The binder covered a broad surface of pyrroloquinoline quinone biosynthesis protein D from Cystobacterineae. Its two helices lay against the target's strands, while the long loop between them ran over acidic loops and a largely hydrophobic patch on the target's helices. All structures and binding outcomes were computed, and none was measured in the laboratory.

Target sequence: MAGFVSDKDGAAGPGTPGLDALRAVPRLHPETGVQRVGGRLLAAGPDEHLHTFEDARGQVSEVAERIMELVDGRRTVAAIVAVLCDEFEVEPQACEADTVAFLRLLVAKKVLVLGP

Starting minibinder, 82 residues: NQQLRQQLQQLLQQLLQQRQQRRQQQAPPVKQATRKGQGPPVTGFQAHYNDGEDDPPEERELKLRIFRMILRLRREEERRRQ

Folding the sequences together gives this model.
Amino acid sequence: MAGFVSDKDGAAGPGTPGLDALRAVPRLHPETGVQRVGGRLLAAGPDEHLHTFEDARGQVSEVAERIMELVDGRRTVAAIVAVLCDEFEVEPQACEADTVAFLRLLVAKKVLVLGP
Amino acid sequence: NQQLRQQLQQLLQQLLQQRQQRRQQQAPPVKQATRKGQGPPVTGFQAHYNDGEDDPPEERELKLRIFRMILRLRREEERRRQ
Repeated sequence: MAGFVSDKDGAAGPGTPGLDALRAVPRLHPETGVQRVGGRLLAAGPDEHLHTFEDARGQVSEVAERIMELVDGRRTVAAIVAVLCDEFEVEPQACEADTVAFLRLLVAKKVLVLGP
Repeated sequence: NQQLRQQLQQLLQQLLQQRQQRRQQQAPPVKQATRKGQGPPVTGFQAHYNDGEDDPPEERELKLRIFRMILRLRREEERRRQ
């Protein structure tokens, strides 16, 4: 009984994103400001945090910044995934799962919203 | 406004210099996905980002100034569209 949720996580890894997630169209949260300065993307969200797209060593995450550039209120998540799979050396299914997870994280942080 | 953008660039440079001075150069290497033709595929790439929760307090004032300038630029851009 203990760790029952962990069994689910361990059995399948990241699940296949639902079709609704892939058809969603991300856009900036209406209260989020974004600026590119000095070669870095900075996002100021309504959560009163400054979001930067870098790894633990402070190196720019090209994937994260590219995802933010592809968020335009017109592209679906599937279209974003297709561009990333074409531009980066990554397994397609991992690209899809990780892109969806990242976009959901940014929605939870109020950097983005997903719309129809 | 060009003046706000120049100030923002100056504040960003100050932030990056403070982080360098904190000697974070010894953090372990982080695996990042590479562009096609530059390395082997990774089985999972993770888009990395920092919301500032782990940053030290002395950076807080500088980040707050950066945050406010970004929001002012956003509001100015919205005004021009209306």

Each candidate carried one replacement in the best binder so far, called the incumbent.

## Candidate 1: F45L

Phe45, in the binder's loop, rested on target Val63, Val90, Cys95 and Asp98. Against the target, the F45L variant was predicted to perform better than the starting design, and it became the incumbent. Leucine kept those contacts and a backbone hydrogen bond to Asp98, and also reached Thr99. A smaller, branched side chain may have fitted this patch more easily than a flat ring.

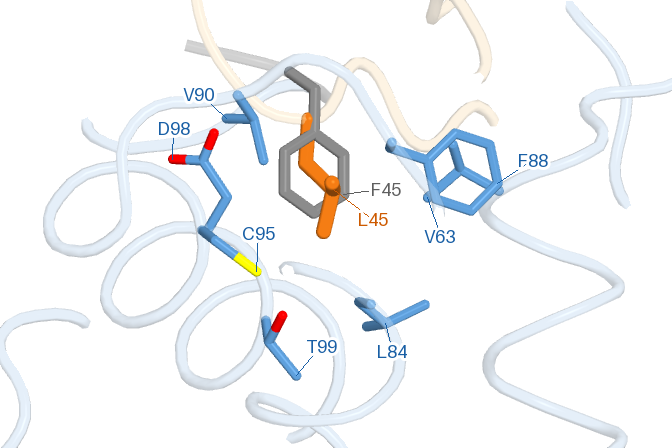
F45L, with the old side chain in gray, the new in orange, and target residues including Val63, Val90, Cys95 and Thr99 in blue. Each close-up shows one of several predicted models, with close polar atoms joined by dashes; the description keeps to bonds found in a majority of the models.

## Candidate 2: V42Q

Binder loop residue Val42 only grazed target Glu89. For the V42Q variant, the modelled interface bound worse, and valine stayed. Glutamine merely brushed target Glu89 and Val90, while binder Leu45 lost touch with Val90 and Cys95, suggesting a disturbance of the neighbouring packing.

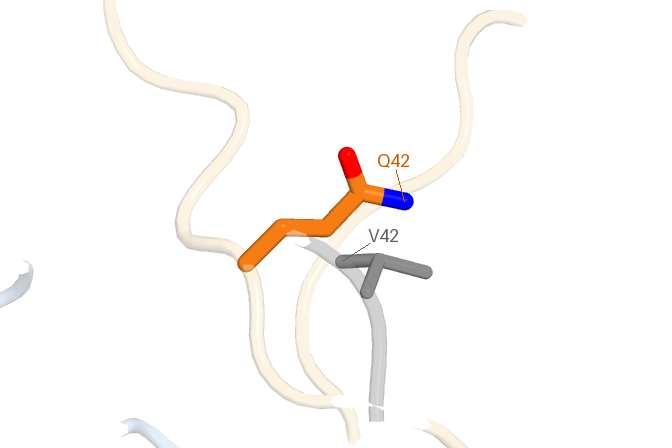
V42Q, with no target residue close enough to be drawn.

## Candidate 3: Y49I

Tyr49, in the binder's loop, hydrogen-bonded to target His51 and lay against Phe53, Phe102, Leu105, Leu106 and Lys109. The Y49I variant's predicted binding was judged better than the incumbent's, and it was carried forward. Isoleucine still touched His51, Phe53, Phe102 and Lys109, and the pose shifted, with binder Arg19 gaining a hydrogen bond to target Thr52. A compact hydrophobic group apparently sufficed here and may have let the binder settle better elsewhere.

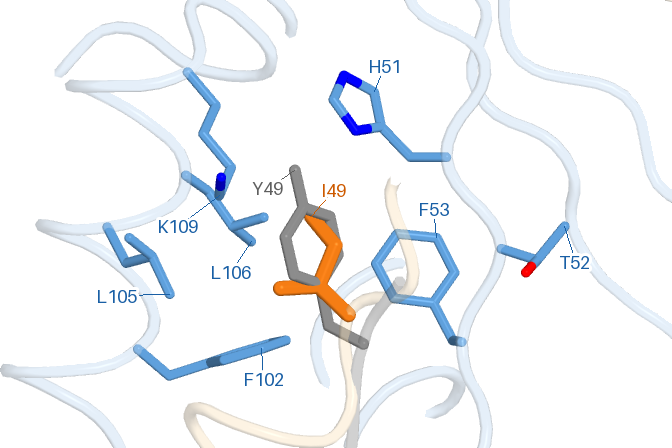
Y49I among target His51, Phe53, Phe102 and Lys109.

## Candidate 4: H48F

Binder loop residue His48 touched target Glu54 and Asp55 and hydrogen-bonded to Ser61. With H48F, computed binding deteriorated sharply relative to the incumbent, which was retained. Phenylalanine added contact with target Val60 but lost the bond to Ser61. A ring without polar atoms probably suited this acidic, polar stretch poorly.

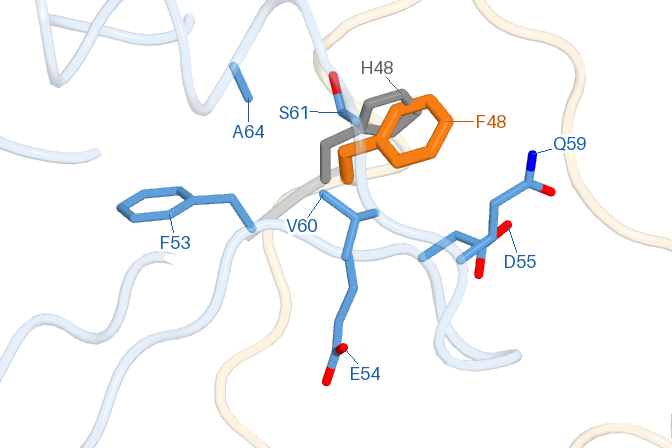
H48F beside target Glu54, Asp55, Val60 and Ser61.

## Candidate 5: D51Y

Asp51 of the binder's loop formed a salt bridge with target Lys109 and a hydrogen bond with target His51. Compared with the incumbent, the binder carrying D51Y showed a large loss of predicted affinity and was set aside. Tyrosine touched both residues but made neither polar bond, and the pose shifted. The carboxylate had likely anchored this part of the loop.

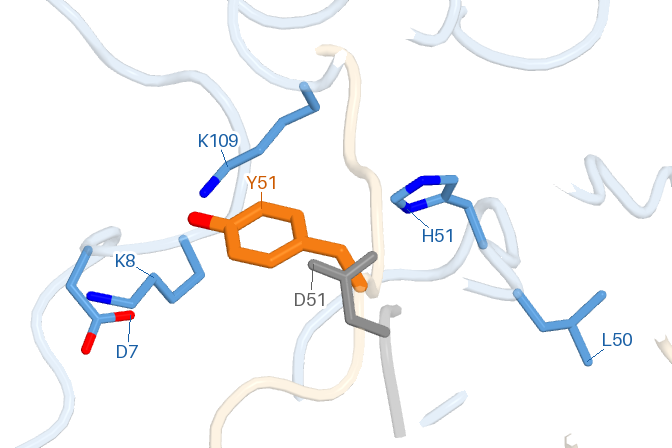
D51Y near target His51 and Lys109.

## Candidate 6: V42H

Binder Val42 now made only glancing contact with target Asp98. The V42H variant was predicted to perform on par with the incumbent and was not adopted. Histidine lay against target Ala94 and Asp98, and its backbone hydrogen-bonded to the latter, but the added contact brought no evident benefit.

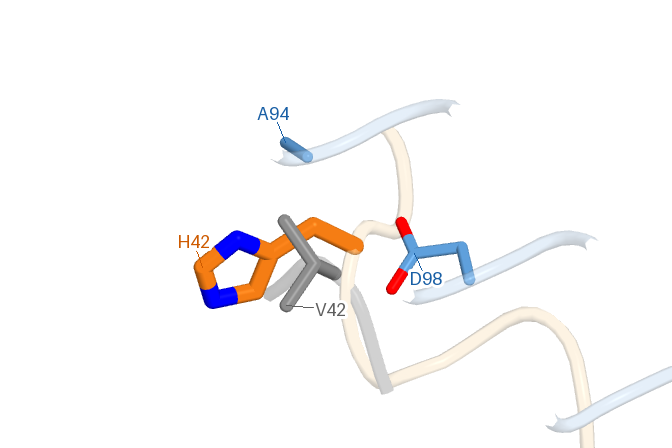
V42H next to target Ala94 and Asp98.

## Candidate 7: R23E

Arg23, on the binder's first helix, formed a salt bridge with target Glu54 and leaned on Arg57. The modelled R23E interface bound far worse, so arginine stayed. Glutamate found no stable partner, and binder Arg19 lost its bond to target Thr52. Reversing the charge probably turned attraction to Glu54 into repulsion.

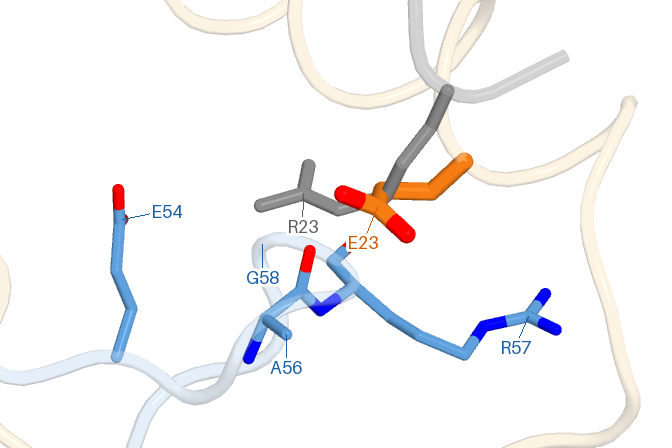
R23E with target Glu54, Ala56, Arg57 and Gly58.

## Candidate 8: R74L

Arg74, on the binder's second helix, hydrogen-bonded to the backbone of target Pro30, Glu31 and Thr32. Predicted binding of the R74L variant was judged equivalent, and the incumbent stood. Leucine rested on target Gly33 and Gln35 in a shifted pose, while binder Gln32 gained hydrogen bonds to target Asp55 and Val60. These contacts may have offset the lost bonds.

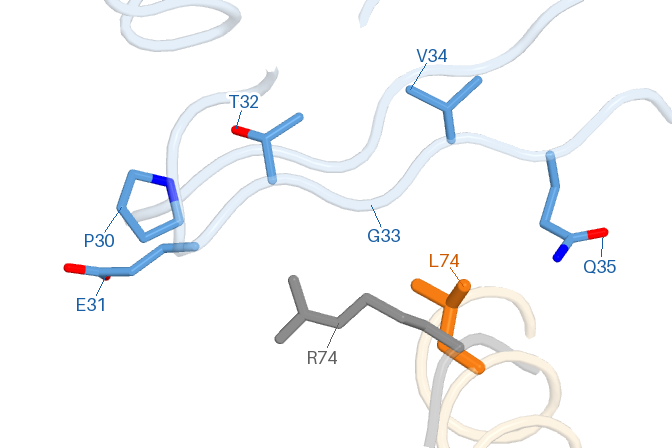
R74L alongside the target segment from Pro30 to Gln35.

## Candidate 9: R19K

Arg19, on the binder's first helix, paired with target Glu54 and hydrogen-bonded to Thr52. With R19K, predicted binding deteriorated greatly, and the replacement was dropped. Lysine preserved the salt bridge but not the bond to Thr52. Charge alone thus seemed insufficient, perhaps because arginine's broad guanidinium group could engage both partners at once.

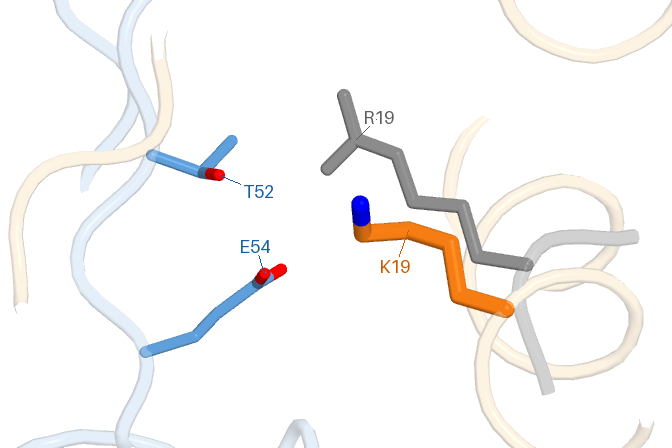
R19K facing target Thr52 and Glu54.

## Candidate 10: Q24A

Gln24, on the binder's first helix, had no lasting contact with the target. The binder carrying Q24A showed a gain in predicted affinity and became the incumbent. Alanine had no stable partner either. Binder Ala27, Val30 and Gln32 gained contacts with target Arg57 or Asp55, whereas binder Leu45 lost some packing. The effect was presumably indirect, and the contacts did not establish its cause.

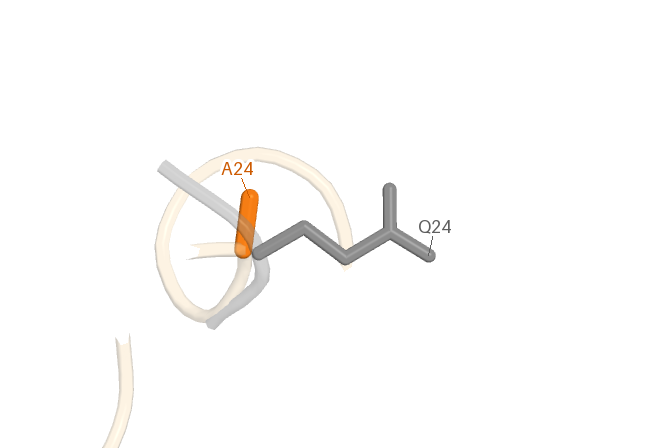
Q24A, with no target residue near enough to be shown.

## Candidate 11: H48F

In the new incumbent, binder His48 touched target Asp55 and Ser61, and its backbone hydrogen-bonded to Ser61. On this background, the H48F variant was predicted to perform far worse and was rejected. Phenylalanine reached target Glu54 and Val60, but binder Arg19 lost its bond to target Thr52, and binder Arg23 its salt bridge to Glu54. Both H48F candidates lost the Thr52 bond, suggesting that the nonpolar ring unsettled the surrounding polar network.

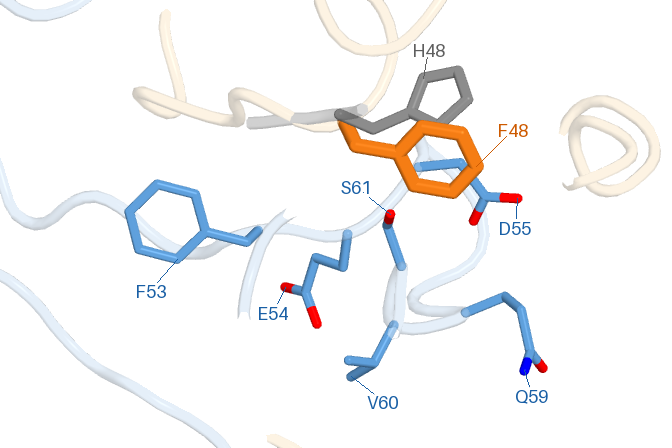
H48F among target Glu54, Asp55, Val60 and Ser61.

## Candidate 12: I70R

Ile70, on the binder's second helix, sat against Gly33, Gln35, Leu42 and Ala44 of the target's strands. For I70R, the computed interface bound far worse, and isoleucine was kept. Arginine hydrogen-bonded to the backbone of target Ala44, Gly45 and Asp47, but of the original packing only that with Ala44 survived, and the pose shifted. The new bonds apparently could not replace a close hydrophobic fit.

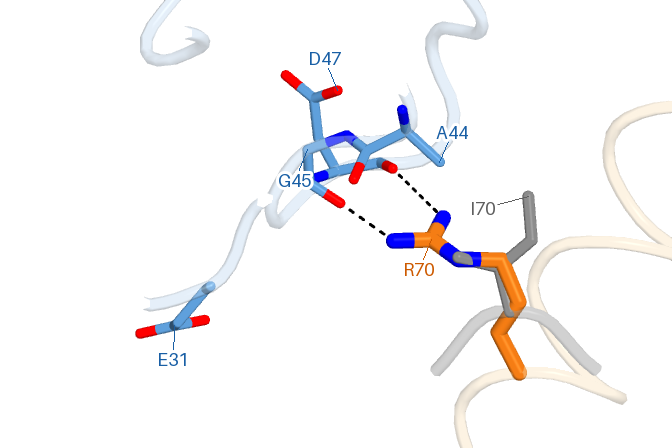
I70R, with the old binder laid onto the new pose, near target Ala44, Gly45 and Asp47.

## Candidate 13: D51G

Binder Asp51 still bonded to target His51 and Lys109. The D51G variant's predicted binding was judged far worse than the incumbent's, and it was discarded. Glycine made only a backbone hydrogen bond to target His49, and the pose moved. Since both a bulky side chain and the absence of one were costly, aspartate's polar interactions probably mattered more than its size.

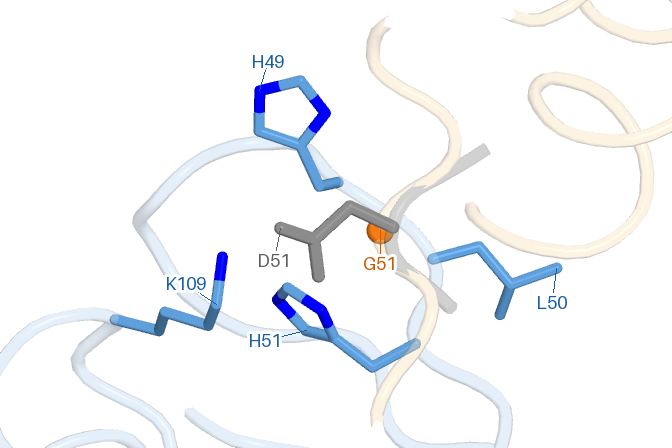
D51G with target His49, His51 and Lys109.

## Candidate 14: A47Y

Ala47, in the binder's loop, nestled against target Val63, Ala64 and Phe102. With A47Y, computed binding deteriorated steeply, leaving the incumbent in place. Tyrosine kept Ala64 and Phe102 but exchanged Val63 for Asp98. The ring was probably too large for the space that alanine occupied.

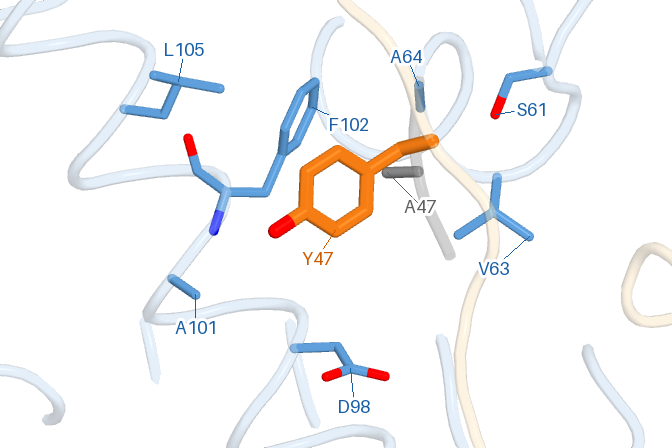
A47Y near target Val63, Ala64, Asp98 and Phe102.

## Candidate 15: L73Q

Leu73, on the binder's second helix, touched only target Gln35. The binder carrying L73Q showed a large loss of predicted affinity and was not kept. It could not be placed reliably on the target, so no new contacts could be assigned. Leucine's modest contact did not explain so large an effect.

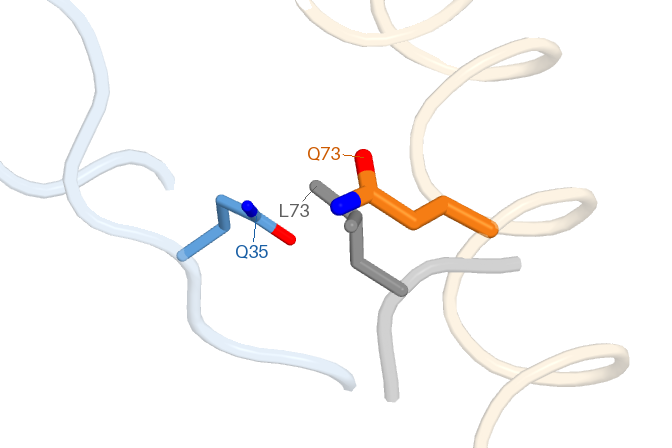
L73Q with target Gln35.

## Candidate 16: V42A

The backbone of binder Val42 now hydrogen-bonded to that of target Glu89. The V42A variant was predicted to perform worse than the incumbent and was passed over. Alanine held no stable contact, and binder Ala27, Val30 and Gln32 lost contacts with target Arg57 or Asp55. This position may have influenced the loop's shape, although the contacts left unclear why histidine was tolerated when alanine and glutamine were not.

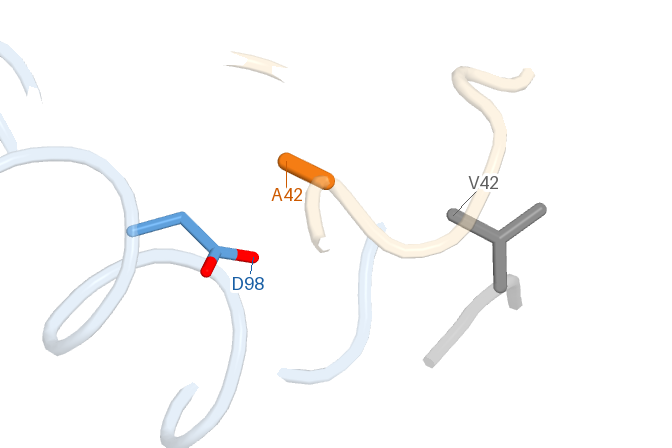
V42A, with the old binder laid onto the new pose, near target Asp98.

## Candidate 17: A47P

Binder Ala47 lay against target Val63, Ala64 and Phe102. For A47P, the modelled interface bound about as well as the incumbent's, and alanine remained. Proline kept these contacts and added target Ile67, while binder Val42 lost its backbone bond to target Glu89. Together with the tyrosine result, this suggested a site for small nonpolar residues.

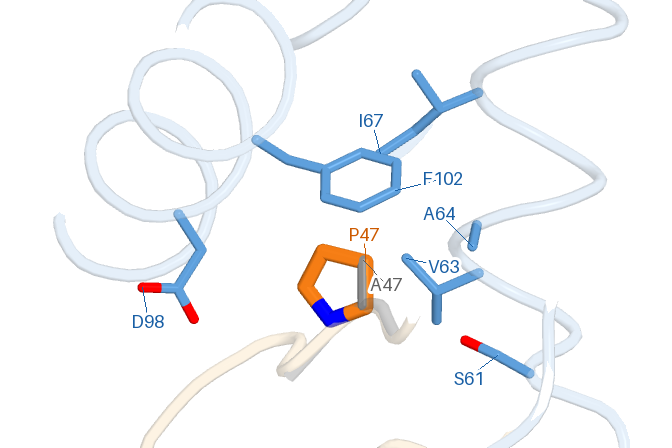
A47P among target Val63, Ala64, Ile67 and Phe102.

## The resulting design

The best design combined F45L, Y49I and Q24A. Its predicted binding was far better than that of the starting design, and its interface was modelled with confidence.

Final sequence: NQQLRQQLQQLLQQLLQQRQQRRAQQAPPVKQATRKGQGPPVTGLQAHINDGEDDPPEERELKLRIFRMILRLRREEERRRQ

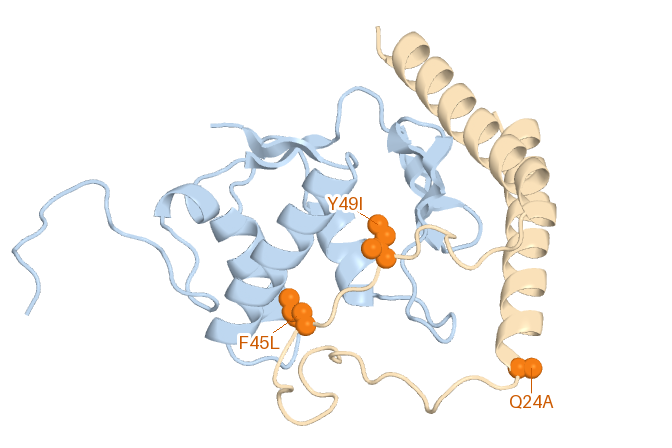
The whole final complex, with the target in pale blue, the binder in pale orange, and the side chains changed by Q24A, F45L and Y49I as orange spheres.

The predictions favored compact hydrophobic side chains where the binder's loop met the target's helices: leucine at 45 against target Val63, Val90 and Cys95, alanine or proline at 47 against Ala64 and Phe102, and isoleucine at 49 against Phe53 and Phe102. Aromatic residues fared worse at each of these positions. On the binder's second helix, Ile70 and Leu73 were preferred to the charged or polar replacements tried, whereas Arg74 could give way to leucine.

The polar contacts favored specific chemistry: binder Arg19 and Arg23 toward target Glu54, binder His48 beside target Asp55 and Ser61, and binder Asp51 toward target His51 and Lys109. Alanine at binder position 24 and valine or histidine at 42 were also favored, probably for indirect reasons. The predictions argued against substituting lysine at 19, reversing the charge at 23, placing a nonpolar ring at 48 or removing the carboxylate at 51.